# Side-chain changes in an antibody Fv against ribosome-binding factor A

The target was ribosome-binding factor A from Gammaproteobacteria, a protein that helps the small ribosomal subunit mature. The site comprised two helical stretches, a loop and a short piece of strand, with charged side chains lying among aromatic ones. Structures and binding outcomes alike were computed, and nothing was measured.

Target sequence: MPKDFSRTSRLGEQIQREVARMIQFDMKDPRLGLVTLNYVKVAKDLGYADLYFTVMGARGESDAEIRTQTSRILNDAAGYLRSELARILTTRVTPQLRFHYDESMDRGHHLTGLIKRAMAEDALHEKDSDKD

Starting Fv: VH: EVQLVQSGAEVKKPGESLKISCKGSGYTFLSVTIGWVRQMPGKGLEWMGIINPAFGHTRYSPSFQGQVTISADKSITTAYLQWSSLKASDTAMYYCARYRFGSSGPHIHWGQGTLVTVSS VL: DIVMTQTPLSSPVTLGQPASISCRSSQSVEFQFGDIMLYWLQQRPGQPPRLLIYELSNRASGVPDRFSGSGAGTDFTLKISRVEAEDVGVYYCMQLAQEPFTFGGGTKVEIK

Co-folded model of the target and the binder:
Amino acid sequence: MPKDFSRTSRLGEQIQREVARMIQFDMKDPRLGLVTLNYVKVAKDLGYADLYFTVMGARGESDAEIRTQTSRILNDAAGYLRSELARILTTRVTPQLRFHYDESMDRGHHLTGLIKRAMAEDALHEKDSDKD
Amino acid sequence: EVQLVQSGAEVKKPGESLKISCKGSGYTFLSVTIGWVRQMPGKGLEWMGIINPAFGHTRYSPSFQGQVTISADKSITTAYLQWSSLKASDTAMYYCARYRFGSSGPHIHWGQGTLVTVSS
Amino acid sequence: DIVMTQTPLSSPVTLGQPASISCRSSQSVEFQFGDIMLYWLQQRPGQPPRLLIYELSNRASGVPDRFSGSGAGTDFTLKISRVEAEDVGVYYCMQLAQEPFTFGGGTKVEIK
């Protein structure tokens, strides 16, 4: 692993890990399906962390209903999650949390993703915020 | 020291209701989840369900959904397991456990157990 | 549901000798980011369960270093390097990767 990981990237990885655990194991909202946090972007001033998720819903629910409900539940709980996160982080400021559905992961990417990769988007990989 | 103290042993008849308790001390009650585990005589452990006291949200094992009620009273830092109508097959030891999940390691602490005996 | 299968059911061991307990899950117990949500509990006679090992290989506070956990894929092992009299009891593996949380059937460790 490179020694030159940015502090914001390391903080983002920690937030991603801890919040994913809190969503799965602490919230216990019966309306939540299986939520996956795909990546987190942390603002340089540590004011905000934007968390991008996908969700696998309960039986019988439409994908659109699941996305909307999950986004609302997670953002309504953002204050609770931030308070719990503050007990874990060593930074003097805990970012406010904002949750976004990750639309790039849920599409039939065989059709769209191949075209995007063939274009000049190689420089804008999902890893723009992370250096591997 | 973190302590979970469960209510005492119960001897009941089929059809009776019962509510057993799990009182916590020495930790922040709203920062943990409380689960219930059944151990039938001579058998292994079965997870029944869990509650987040901060929201009151519960999740149940499918085997116990509709069979028991898990609840909590934040004002006295107590979680409950309740039956509306006991069956002889409910005879078991019941444990509460507090869970705190995080990357610094989980803290799973167990109560001393409550023996429930249901016989005609 | 994730089924947890433990072997052996009973492990009689001479004092000071090693014991090895196997646990297999019916599917992955990996949570996000490579975290393995596999736990080992000890239940001494007449006592509640006690956490020994969390997240595959980490010893819980106060657990002697003769206890170690390991595994790969869906196969997991608890080892006791030198069994002491106080180690008598039933050992359970448990997964917390997905609800319902499930336990193995237990392995009784006893001194022969």

Numbering is sequential along each chain, not an antibody scheme. Binder residues carry VH or VL, and unprefixed residues are the target's. Each mutant was built on and compared with the template, meaning the best design up to that point.

## VL F101M

VL Phe101, in CDR-L3, rested against Phe25. As a variant of the starting template, F101M was predicted to be a far weaker binder. No reliable complex emerged, perhaps because flexible methionine could not replace a flat ring at this position.

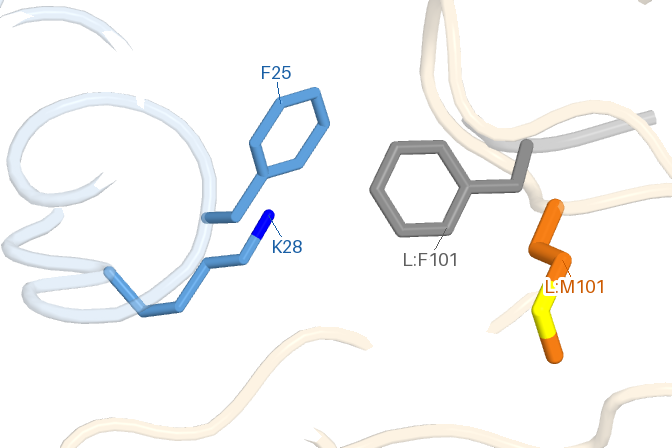
VL F101M near target Phe25 and Lys28, with the old side chain gray, the new one orange and target residues blue. Here and below, any dashes link polar atoms that lie close in one sampled model; the discussion ignores those that don't recur across predictions.

## VH N52V

VH Asn52, in CDR-H2, hydrogen-bonded to Tyr80 and the Asp26 backbone while lying against Asp26 and Lys28. N52V was worth a look because it severely impaired predicted binding. The Fv had no convincing placement, probably because valine's side chain cannot make the amide's hydrogen bonds.

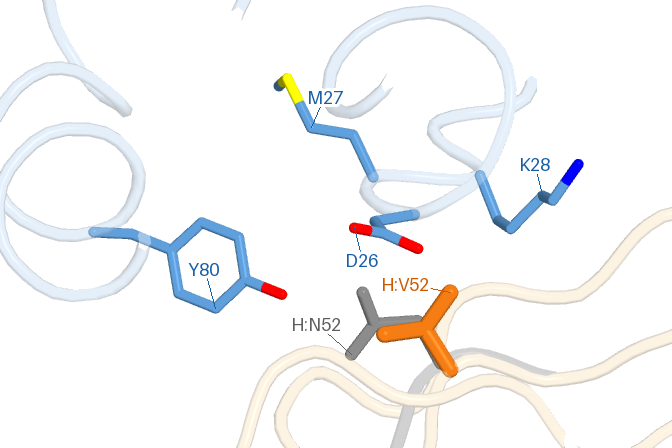
VH N52V laid onto the template's pose, with target Asp26, Met27, Lys28 and Tyr80.

## VH T58Q

VH Thr58, in CDR-H2, only grazed Lys28. Computed affinity for T58Q showed no real departure from the template, which was retained. Glutamine stayed just as peripheral, and a new hydrogen bond elsewhere, from the VL Ala97 backbone to Gln24, brought no evident benefit.

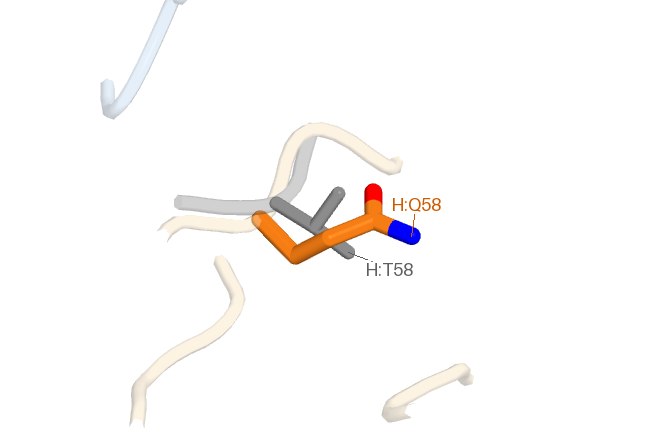
VH T58Q, with no target residue near enough to be drawn.

## VL A97L

VL Ala97, in CDR-L3, made only glancing contact with Gln24. The A97L mutant was a stronger predicted binder and became the template.

The VL Leu97 backbone hydrogen-bonded to Gln24. Elsewhere, VH Thr28 bonded to Arg87, VH Phe101 made a backbone hydrogen bond with Arg21, and VH Phe55 reached Ala77. VH Asn52 stopped packing against Asp26, and VL Gln32 lost Thr36 and the Val35 backbone. Since the Gln24 bond had also appeared with VH T58Q, the gain more likely came from the interface resettling around the larger side chain.

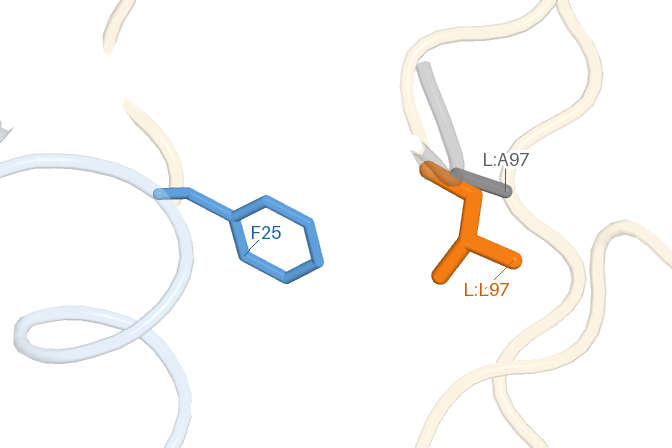
VL A97L near target Phe25, with the old binder laid onto the new pose.

## VH F55P

VH Phe55, in CDR-H2, covered Ala77 and Tyr80. F55P deserved attention because it sharply reduced modelled binding. No trustworthy pose remained. Proline removes the aromatic ring and constrains the backbone, and either effect could have disrupted this loop.

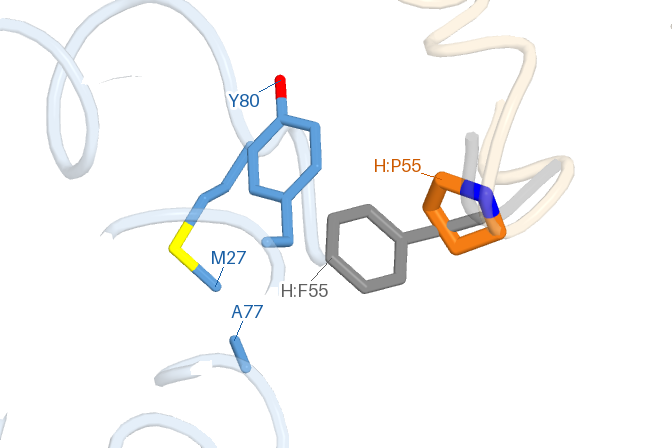
VH F55P laid onto the template's pose, with target Met27, Ala77 and Tyr80.

## VH R100K + VH S103F

In CDR-H3, VH Arg100 brushed Arg87, while VH Ser103 hydrogen-bonded to Glu18 through both backbone and hydroxyl. Predicted affinity for R100K + S103F was about level with the template, and neither change was kept.

VH Lys100 formed a salt bridge with Glu84. VH Phe103 kept the backbone bond to Glu18 and replaced the hydroxyl's bond with packing, while VH Phe55 lost Ala77. These gains and losses may have cancelled.

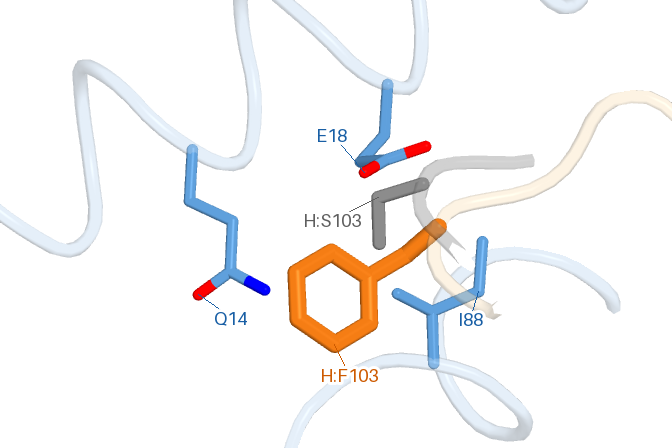
VH S103F with target Gln14, Glu18 and Ile88.

## VL F33Q + VL E55S

VL Phe33, in CDR-L1, lay along Gln16, Arg17 and Ala20, and VL Glu55, in CDR-L2, formed a salt bridge with Arg21. Relative to the template, F33Q + E55S was a much weaker binder in the prediction. Its pose was unresolved. Losing the ring's cover of the helix, the negative charge, or both could have been responsible.

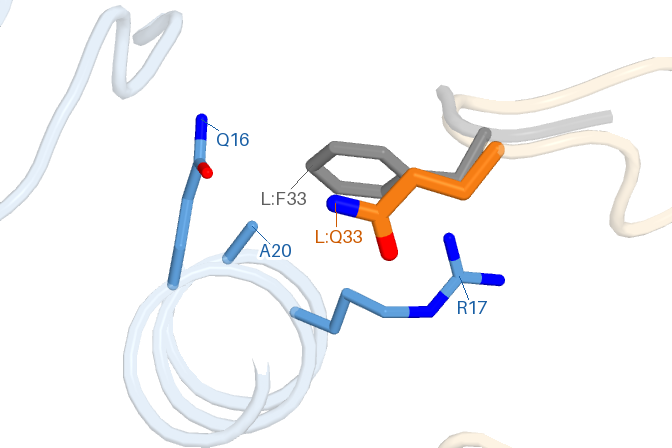
VL F33Q laid onto the template's pose, with target Gln16, Arg17 and Ala20.

## VH R59I + VH F101L

VH Arg59, in CDR-H2, leaned on Lys28 and Pro30. VH Phe101, in CDR-H3, packed against Phe25 and bonded through its backbone to Arg21. R59I + F101L was notable for greatly impairing computed binding. The complex could not be modelled with confidence. Leucine may have been a poor substitute for the ring beside Phe25, but its effect could not be separated from the loss of arginine.

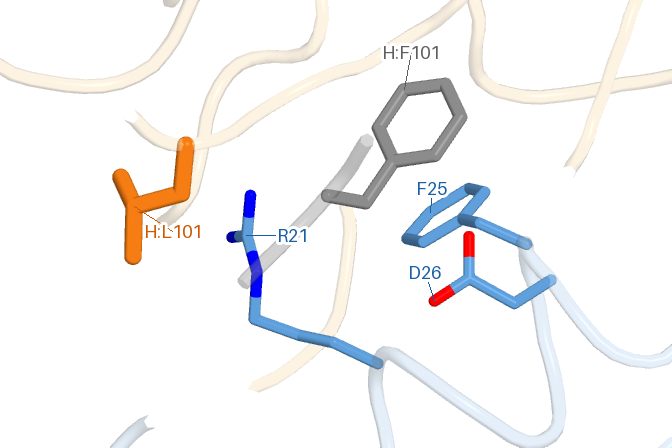
VH F101L laid onto the template's pose, with target Arg21, Phe25 and Asp26.

## VH F101H

Here VH Phe101, with its Phe25 and Arg21 contacts, was changed alone. Expected affinity for F101H fell steeply from that of the template. No dependable binding mode was found. Histidine is aromatic but smaller and more polar, which suggested that this position needed a substantial hydrophobic face.

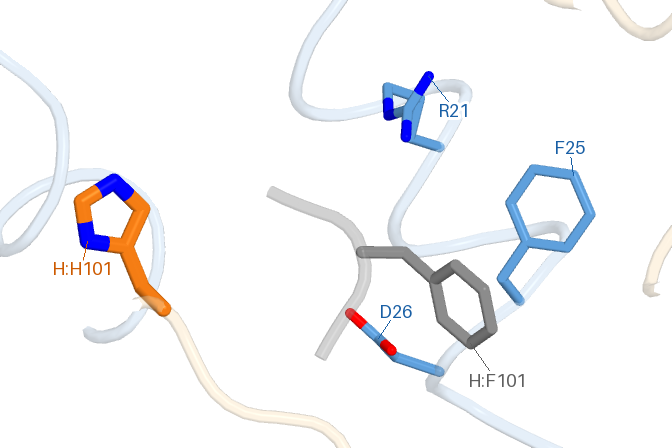
VH F101H laid onto the template's pose, with target Arg21, Phe25 and Asp26.

## VL F101Y

In the current template, VL Phe101 only skimmed Lys28. As a variant of that design, F101Y was predicted to bind more strongly, and it was carried forward. The tyrosine hydrogen-bonded to Lys28. Unlike the earlier methionine, it preserved the ring, and its hydroxyl probably helped by giving the lysine another polar partner.

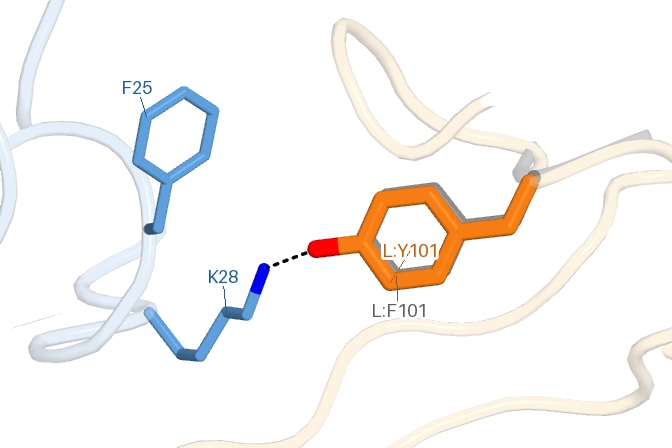
VL F101Y with target Phe25 and Lys28.

## VH P106L + VL Y101F

VH Pro106, in CDR-H3, had marginal contact with Arg21, and VL Tyr101 held its hydrogen bond to Lys28. P106L + Y101F merited a look because predicted binding became far worse, so the template stood.

VH Leu106 remained marginal, VL Phe101 could not bond to Lys28, and VH Phe101 lost its backbone bond to Arg21. Removing the hydroxyl likely explained part of the decline, and replacing proline may also have loosened CDR-H3.

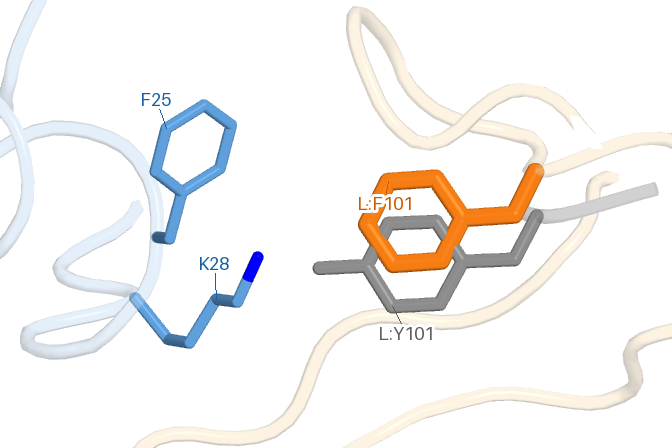
VL Y101F with target Phe25 and Lys28.

## VH V32G + VH G102L

VH Val32, in CDR-H1, had no consistent target contact, and VH Gly102, in CDR-H3, scarcely reached Glu18 and Ile88. Computed affinity for V32G + G102L improved over the template, and this mutant took its place.

VH Leu102 packed against Ile88 and made a backbone hydrogen bond to Arg21, while VH Gly32 just brushed Tyr80. VH Arg100 gained a salt bridge with Glu84, and VH Asn52 stopped packing against Lys28. Filling space beside hydrophobic Ile88 was a plausible benefit, although neither change was tested alone.

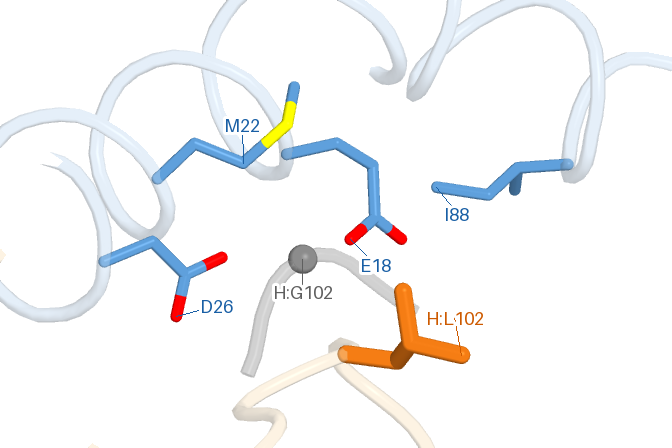
VH G102L with target Glu18, Met22, Asp26 and Ile88.

## VH F55Y

VH Phe55 still sat against Ala77 and Tyr80. Compared with the template, F55Y was a far weaker predicted binder. It gave no credible pose to inspect. The added hydroxyl may have been crowded or buried without a partner. Together with the proline result, this suggested a close fit around phenylalanine.

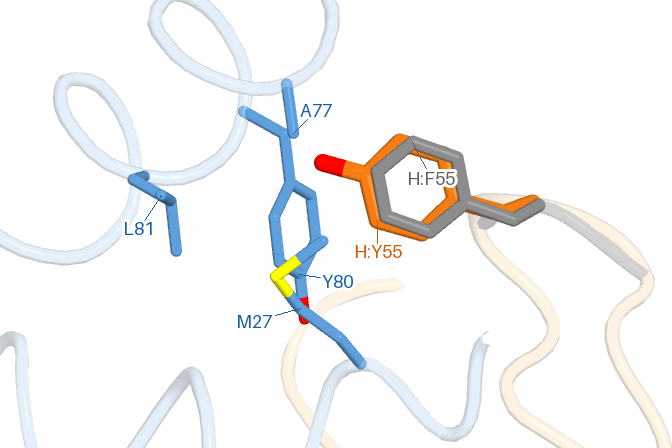
VH F55Y laid onto the template's pose, with target Met27, Ala77, Tyr80 and Leu81.

## VH N52Y + VH Y99I

VH Asn52 bridged Tyr80 and the Asp26 backbone, while VH Tyr99, in CDR-H3, lightly touched Asp26. N52Y + Y99I was of interest because it drastically weakened modelled binding. The Fv's placement became uncertain. As with valine, loss of the compact amide at VH position 52 was a reasonable suspect, though VH Y99I may have contributed.

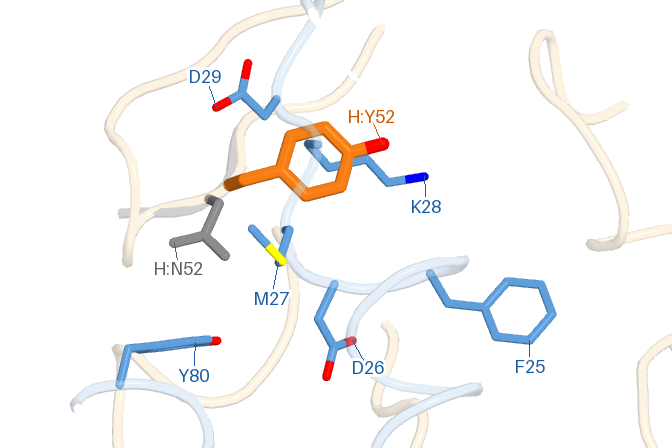
VH N52Y laid onto the template's pose, with target Phe25 through Asp29 and Tyr80.

## VH L102Q + VL L96I

VH Leu102 contacted Ile88 and bonded to Arg21, while VL Leu96, in CDR-L3, hardly met Phe25. Predicted affinity for L102Q + L96I stayed close to that of the template, which was kept.

VH Gln102 still packed against Ile88 but lost the backbone bond, and VL Ile96 settled against Phe25. Glutamine's methylenes may have stood in for leucine, or the paired changes may have offset each other.

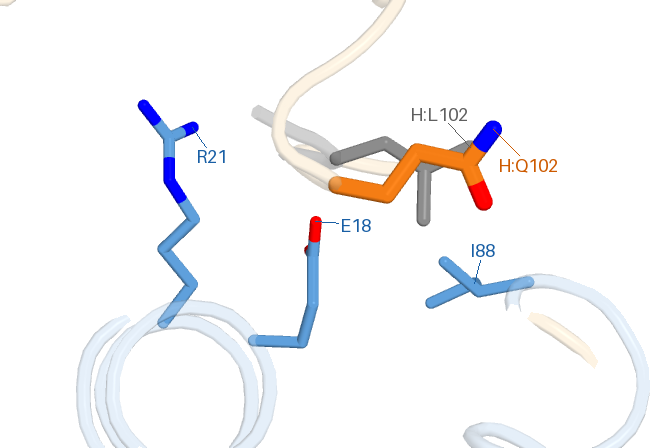
VH L102Q with target Glu18, Arg21 and Ile88.

## VL D35S

VL Asp35, in CDR-L1, formed a salt bridge with Arg21. The D35S mutant was predicted to be about as effective a binder as the template and was not adopted. Serine hydrogen-bonded to Arg21, while VL Gln32 lost its bond to the Leu37 backbone. A neutral partner perhaps sufficed because VL Glu55 still supplied a countercharge.

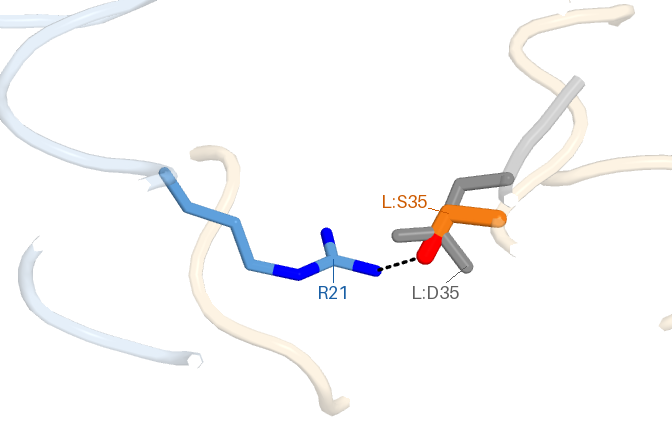
VL D35S with target Arg21.

## The best design and what the target wants

The best design carried VH V32G + VH G102L + VL A97L + VL F101Y. It was predicted to bind far better than the start, with a confidently modelled interface.

Final Fv: VH: EVQLVQSGAEVKKPGESLKISCKGSGYTFLSGTIGWVRQMPGKGLEWMGIINPAFGHTRYSPSFQGQVTISADKSITTAYLQWSSLKASDTAMYYCARYRFLSSGPHIHWGQGTLVTVSS VL: DIVMTQTPLSSPVTLGQPASISCRSSQSVEFQFGDIMLYWLQQRPGQPPRLLIYELSNRASGVPDRFSGSGAGTDFTLKISRVEAEDVGVYYCMQLLQEPYTFGGGTKVEIK

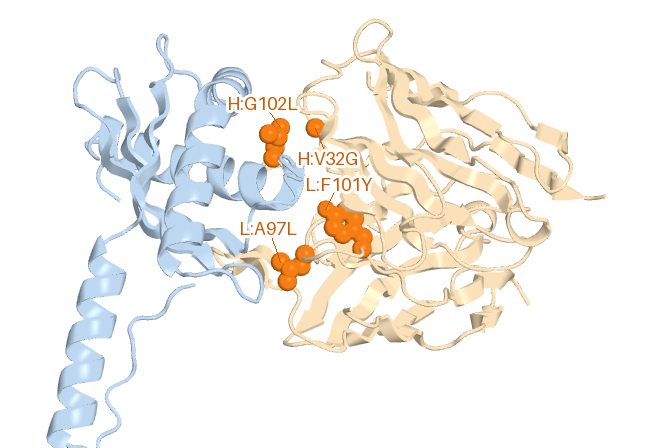
The final complex, with the target pale blue, the binder pale orange and side chains that differ from the start as orange spheres.

The predictions favored phenylalanine at VH 55, against Ala77 and Tyr80, and at VH 101, against Phe25. They also favored well-placed hydrogen bonds: a compact asparagine at VH 52 for Tyr80 and the Asp26 backbone, and tyrosine at VL 101 for Lys28. Leucine was preferred to alanine at VL 97, and glycine at VH 32 did well when paired with a side chain at VH 102 long enough to reach Ile88.

On this computed evidence, the changes to avoid were proline or tyrosine at VH 55, histidine at VH 101, methionine at VL 101, loss of the VH 52 amide, and joint removal of the VL Phe33 ring and VL Glu55 charge. There was more latitude at VH 58, VL 35 and the VH 100 and 103 pair. Chemical similarity alone was a poor guide: the same added hydroxyl improved predicted binding beside Lys28 and greatly weakened it beside Ala77 and Tyr80.